Fitting an antibody to the active site of thioredoxin

The surface around thioredoxin's active site posed a mixed chemical problem. A tryptophan, a proline and several aliphatic side chains lay among charged residues and backbone polar groups, so an antibody had to cover the greasy parts without stranding the polar ones away from water.

The thioredoxin sequence was: MKPMLLDFSATWCGPCRMQKPILEELEKKYGDKVEFKVVDVDENQELASKYGIHAVPTLIIQKDGTEVKRFMGVTQGSVLAAELDKLL

The starting antibody Fv was: VH: QITLKESGPTLVKPTQTLTLTCTFSGFSPGVKIVLDSWIRQPPGKALEWLASISTASFKYNNPSLKSRLTVTKDTSKNQVVLTMTNMDPVDTATYYCARINFIDDIVQGFSVWGQGTLVTVSS VL: DIQMTQSPSSLSTSVGDRVTITCRASQGIEKDLAWYQQKPGKAPKLLIYAADKLESGVASRFSGSGSGTDFTFTISSLQPEDVATYFCQQDFDFPLTFGQGTKLEIK

All structures and binding effects were computed, and none was tested by experiment. Numbering is sequential along each chain, with antibody residues marked VH or VL and unmarked residues belonging to thioredoxin. Each trial was compared with the parent sequence, meaning the best design up to that point.

The first trial was VL Phe92Leu/Asp93Glu. VL Phe92 had rested against Gly14 and Met18, with a hydrogen bond between its backbone and that of Gly14, while VL Asp93 touched Pro15. Carrying both swaps, the modeled complex appeared far less stable. No reliable pose emerged, and neither swap could be blamed alone.

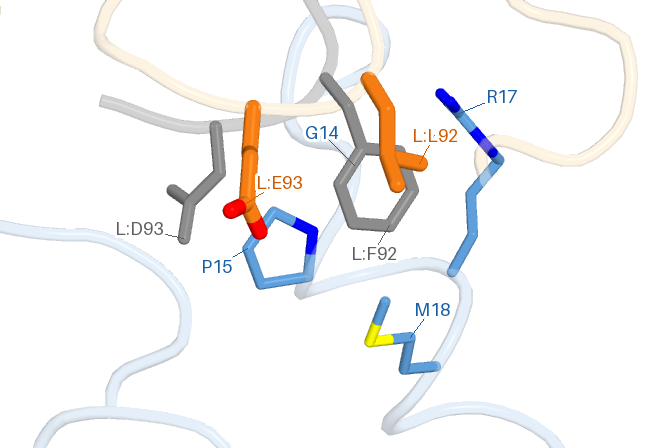
VL Phe92Leu/Asp93Glu is shown near Gly14, Pro15, Arg17 and Met18, with old side chains gray, new ones orange and target residues blue. Dashes in these pictures mark polar contacts in a single prediction; the text goes by what most predictions agree on, which may be fewer bonds.

Next came VH Asp105Ile/VL Phe94Leu, replacing residues that touched Thr11 and Trp12, respectively. In short, binding was predicted to be worse. The modeled arrangement was too uncertain to say why.

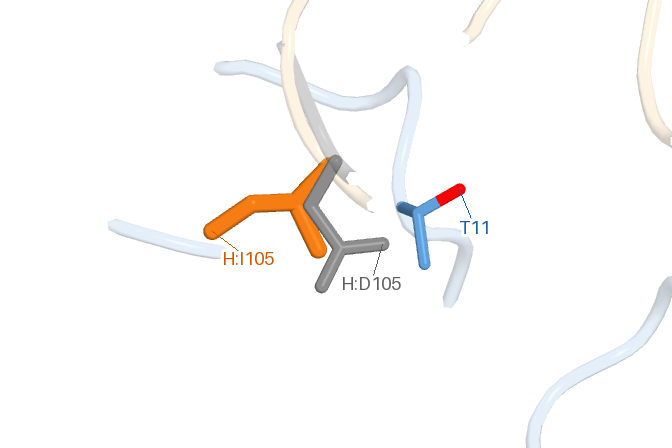
VH Asp105Ile is shown beside Thr11, with the variant laid onto the earlier pose.

VL Asp93Tyr put an aromatic ring in place of the acid beside Pro15. The resulting complex was predicted to be about as tight as before. Tyrosine kept that contact and hydrogen-bonded to the Val56 backbone, perhaps only repaying the cost of displacing water.

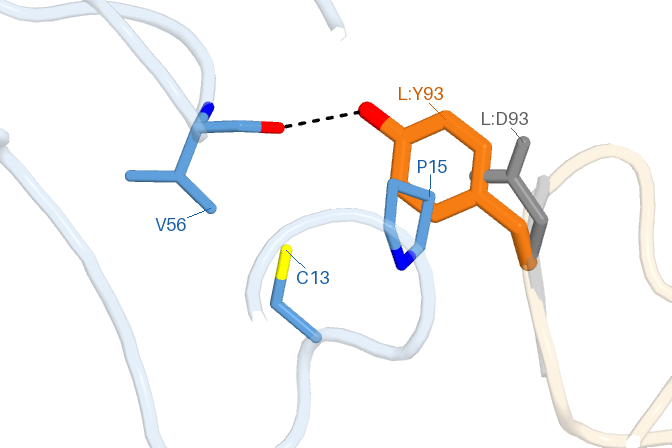
VL Asp93Tyr is shown with Cys13, Pro15 and Val56.

VH Phe58Tyr added a hydroxyl to a ring that lay against Trp12, Val41, Ile53, His54 and Ala55. With this swap, the modeled complex appeared about equally stable. Tyrosine retained Val41, Ile53 and His54 but left Trp12 and Ala55, suggesting that the ring had gained little from those last contacts.

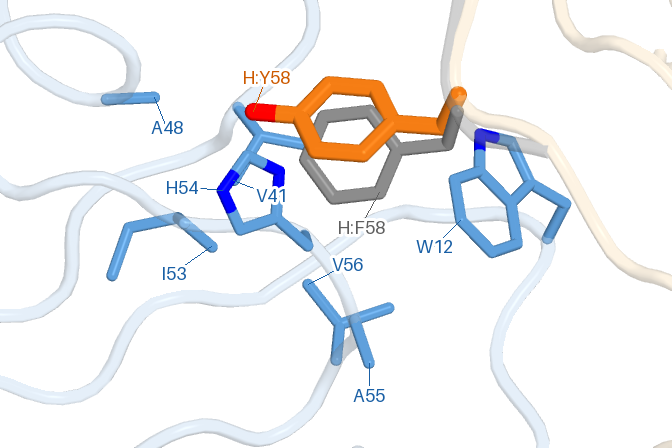
VH Phe58Tyr is shown among Trp12, Val41 and Ile53 through Val56.

In VH Ile33Tyr/Tyr60Arg, the outgoing isoleucine had touched Asp42 and the outgoing tyrosine Trp12. The prediction, briefly, was little change. VH Tyr33 reached Thr11 and Asp42 and hydrogen-bonded to Glu43, whereas VH Arg60 only grazed His54. A gain at one position may have offset a loss at the other.

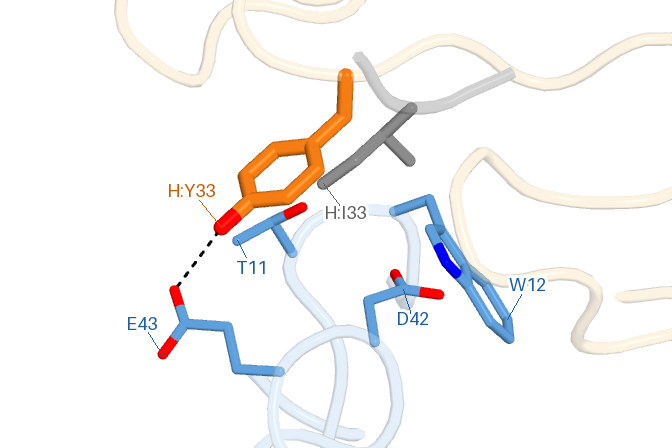
VH Ile33Tyr is shown with Thr11, Trp12, Asp42 and Glu43.

VH Phe58Leu, still on the starting sequence, exchanged the ring lying among Trp12, Val41 and Ile53 through Ala55 for a smaller, branched side chain. The complex was predicted to be far tighter, and this variant became the parent sequence. Leucine met Trp12, His54, Ala55 and Val56, while VH Ala56 gained Val41 and VH Tyr60 gained Ala55. Reducing bulk while staying hydrophobic probably let CDR-H2 settle more closely.

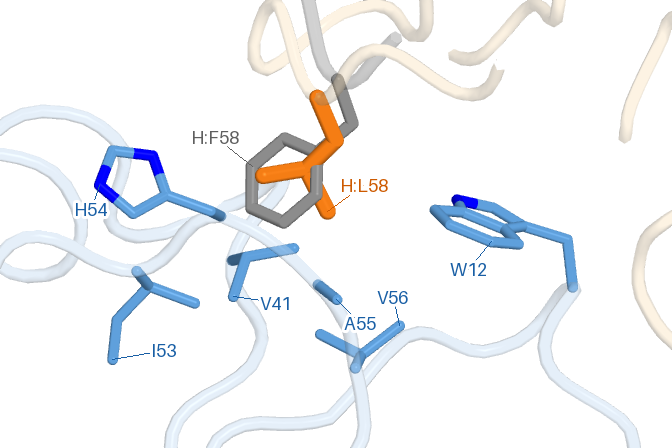
VH Phe58Leu is shown among Trp12, Val41 and Ile53 through Val56.

VH Ala56Leu/Asp105Asn followed. The alanine had touched Val41, Asp42 and Gln45, its backbone hydrogen-bonding to Asp42, and the aspartate had touched Thr11. Bearing this pair, the modeled complex appeared much less stable. It had no dependable pose, so crowding by leucine remained a guess.

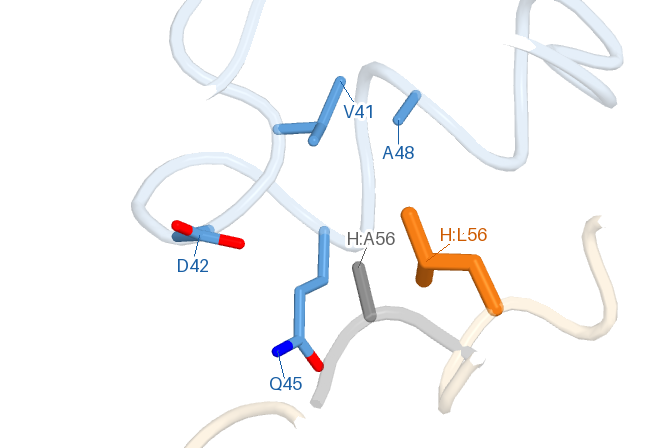
VH Ala56Leu is shown with Val41, Asp42, Gln45 and Ala48.

VH Leu35Ile moved the branch point of a CDR-H1 side chain that had no consistent contact with thioredoxin. In short, binding was predicted to improve, and the swap joined the parent sequence. Isoleucine reached Trp12, as did VH Val107, and VH Phe102 took over the Thr11 contact from VH Asp105. The altered shape seemed to enclose the indole ring more fully.

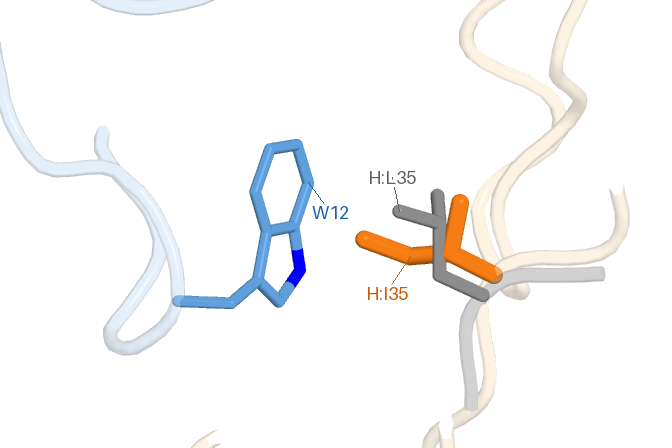
VH Leu35Ile is shown beside Trp12.

VH Ile33Val shortened a side chain resting on Asp42. The complex was expected to be essentially as tight as with the parent sequence. Valine still reached Asp42, so the extra carbon seemed dispensable, although VH Ala56 lost Gln45.

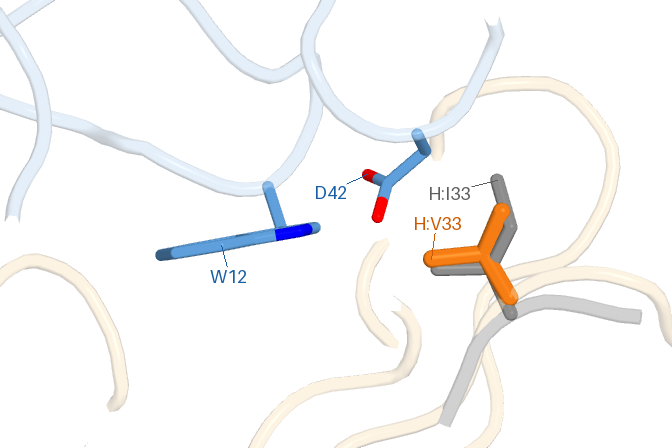
VH Ile33Val is shown with Trp12 and Asp42.

VL Asp93Leu replaced the carboxylate beside Pro15 with hydrocarbon. Carrying it, the modeled complex appeared far less stable. Leucine still touched Pro15, but contacts shifted elsewhere: VH Ala56 lost Gln45, VH Tyr60 lost Ala55, Thr11 passed from VH Phe102 to VH Asp105, and VL Phe94 gained Trp12. Since tyrosine had been tolerated earlier, this position may have needed a polar group more than a charge.

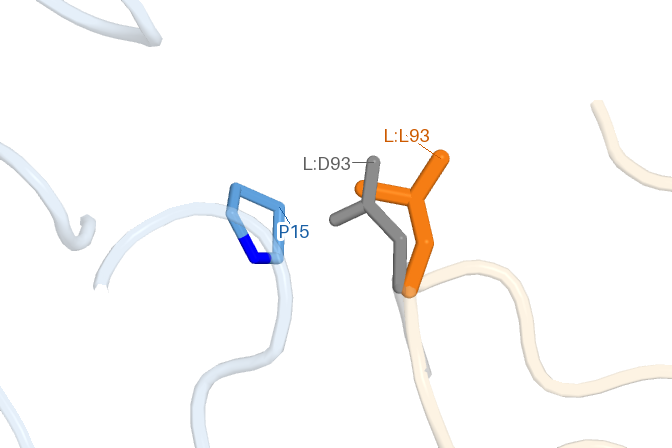
VL Asp93Leu is shown beside Pro15.

VH Ala56Thr/Asp105His changed an alanine then touching Val41 and Gln45 and an aspartate just brushing Thr11. The predicted result was much weaker binding. Threonine met Asp42 and Gln45 without Val41, and histidine stayed marginal. VH Leu58 also lost Ala55, VH Phe102 lost Thr11, and VL Phe92 lost a contact with Pro15. Extra bulk at VH 56 may have shifted the antibody, but both trials enlarging it also changed VH 105.

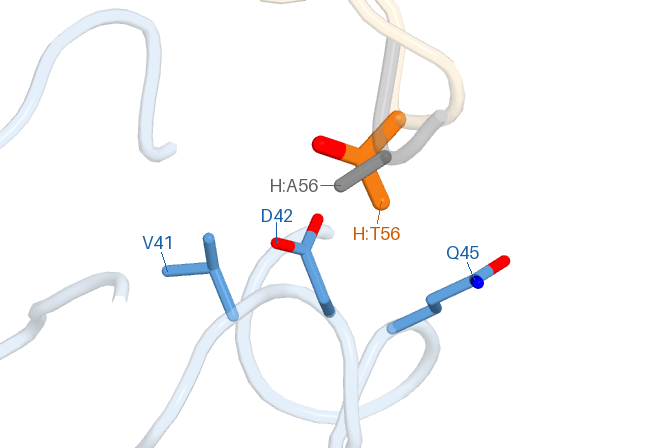
VH Ala56Thr is shown with Val41, Asp42 and Gln45.

VH Ile35Leu/Phe102Glu altered two neighbors of Trp12, of which the phenylalanine also touched Thr11. The complex was predicted to differ little in tightness. Leucine disengaged, glutamate hydrogen-bonded to Thr11, and VH Ile33 lost Asp42. Compensation may have come from the glutamate's bond, from VH Val34 and VH Ser54 meeting Trp12, and from a backbone hydrogen bond linking VH Ala56 to Asp42.

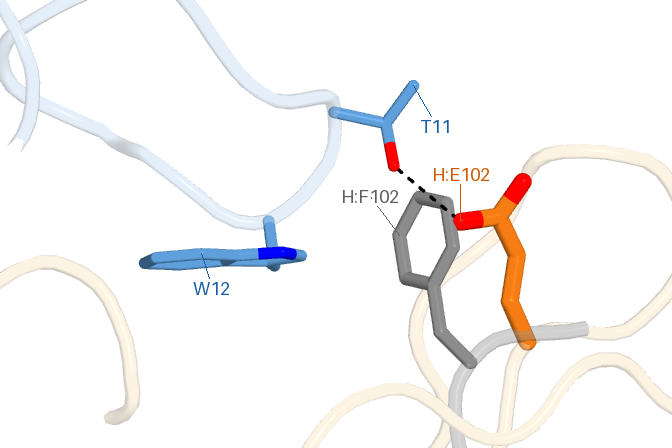
VH Phe102Glu is shown with Thr11 and Trp12.

VH Leu58Ser put a small polar residue where leucine by then spanned Trp12 and Ile53 through Val56. With serine, the modeled complex appeared far less stable. No trustworthy pose was obtained, though lost hydrophobic packing was a plausible cause.

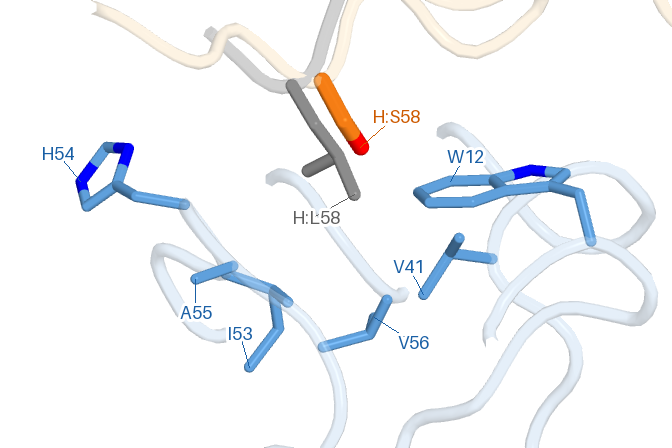
VH Leu58Ser is shown among Trp12, Val41 and Ile53 through Val56.

VH Ile35Thr kept the beta branch of a residue lying against Trp12 but made it smaller and polar. Put briefly, much worse binding was expected. Threonine instead touched His54 and hydrogen-bonded to it. VH Tyr60 lost both Ala55 and its hydrogen bond to the Val56 backbone, and VL Phe92 lost Pro15. The new polar bond apparently could not repay these losses.

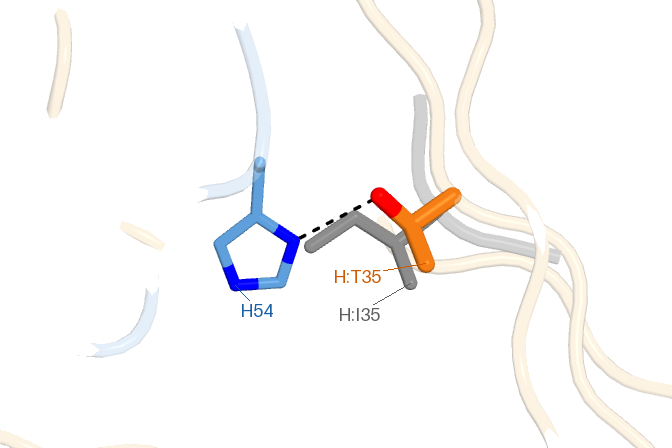
VH Ile35Thr is shown beside His54, with the old binder laid onto the new pose.

VH Phe102Ile/Gln108Asn changed CDR-H3, where the phenylalanine touched Thr11 and Trp12 and the glutamine made no lasting contact. The complex was predicted to be tighter, and both swaps entered the parent sequence. Isoleucine kept Trp12, VH Asp105 regained Thr11, and asparagine remained unengaged. A better aliphatic fit against the indole was plausible, but neither swap was tested alone.

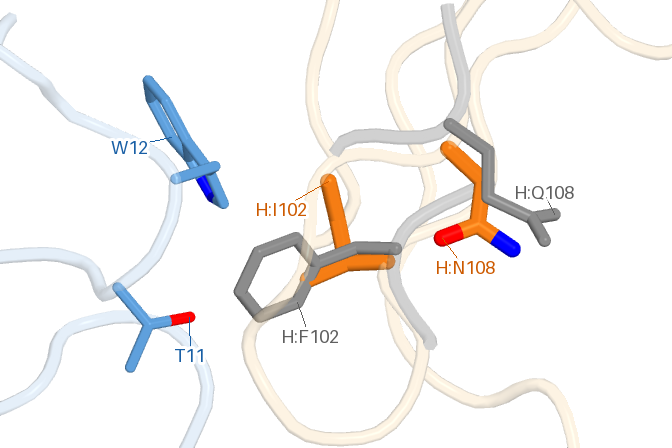
VH Phe102Ile/Gln108Asn is shown with Thr11 and Trp12.

VH Leu58Thr again replaced the leucine bridging Trp12 and Ile53 through Val56. Carrying threonine, the modeled complex appeared less stable. The new side chain held only His54 and Ala55, although VH Ser54 gained Trp12 and VH Lys59 formed a backbone-to-backbone hydrogen bond with His54. Its extra methyl may explain why it cost less than serine.

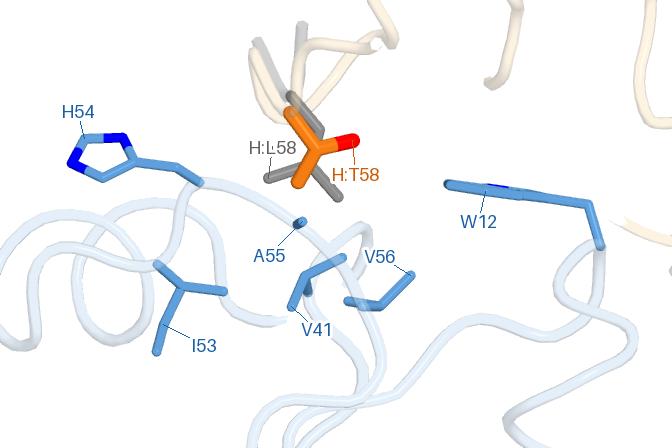
VH Leu58Thr is shown among Trp12, Val41 and Ile53 through Val56.

In VH Tyr60His/VL Phe94Val, the tyrosine had touched Trp12 and Ala55 and hydrogen-bonded to the Val56 backbone, while the phenylalanine only skimmed Trp12. In short, predicted binding was far worse. Histidine scarcely reached Trp12, valine made no consistent contact, and VH Leu58 lost Ile53 and Ala55, though VH Ala56 gained Asp42. Losing the tyrosine's reach probably mattered, but the other trial that shrank VL Phe94 had also fared worse.

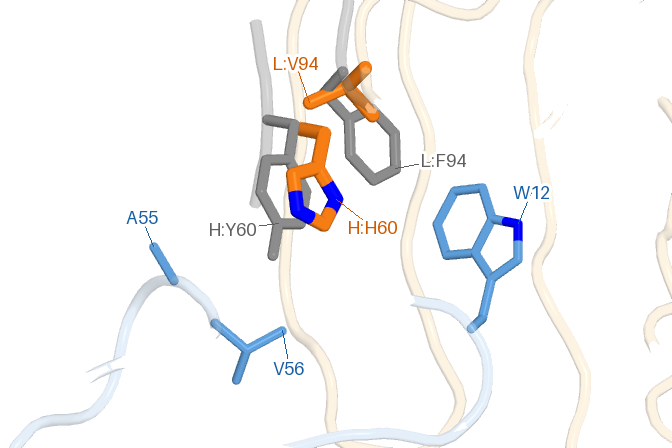
VH Tyr60His/VL Phe94Val is shown with Trp12, Ala55 and Val56.

The best design overall carried VH Leu35Ile/Phe58Leu/Phe102Ile/Gln108Asn with VL unchanged. It was predicted to bind far better than the start, through a confidently modeled interface.

Its sequence was: VH: QITLKESGPTLVKPTQTLTLTCTFSGFSPGVKIVIDSWIRQPPGKALEWLASISTASLKYNNPSLKSRLTVTKDTSKNQVVLTMTNMDPVDTATYYCARINIIDDIVNGFSVWGQGTLVTVSS VL: DIQMTQSPSSLSTSVGDRVTITCRASQGIEKDLAWYQQKPGKAPKLLIYAADKLESGVASRFSGSGSGTDFTFTISSLQPEDVATYFCQQDFDFPLTFGQGTKLEIK

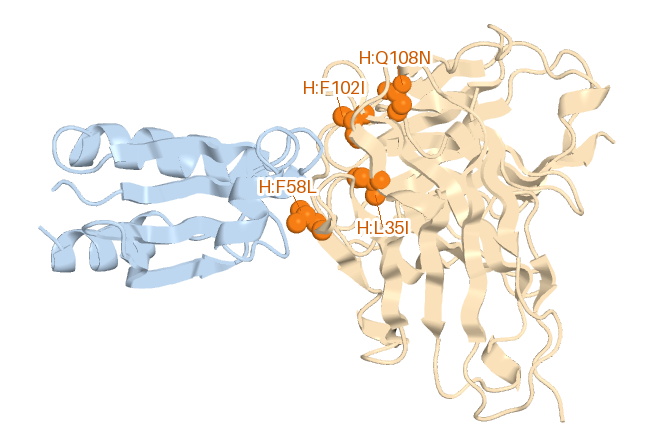
The whole final complex is shown with thioredoxin pale blue, the antibody pale orange and side chains differing from the start as orange spheres.

The predictions favored a close aliphatic fit around Trp12, supplied by VH Ile35, VH Leu58, VH Ile102 and VH Val107. The clearest evidence was at VH 58, where leucine outperformed both aromatic and small polar residues, and at VH 35, where isoleucine outperformed leucine and threonine. VH Tyr60 added a ring against Trp12 and a hydrogen bond to the Val56 backbone, while either isoleucine or valine served at VH 33.

Around that core, the favored design kept VL Phe92 over Gly14, Pro15 and Met18, a polar residue at VL 93, and salt bridges to Arg17 from VL Glu30 and VL Asp32, which were never varied. The predictions argued against small polar residues at VH 35 or VH 58 and against leucine at VL 93. Less firmly, because the swaps came in pairs, they also discouraged enlarging VH Ala56 or shrinking the aromatic residues at VH 60, VL 92 and VL 94.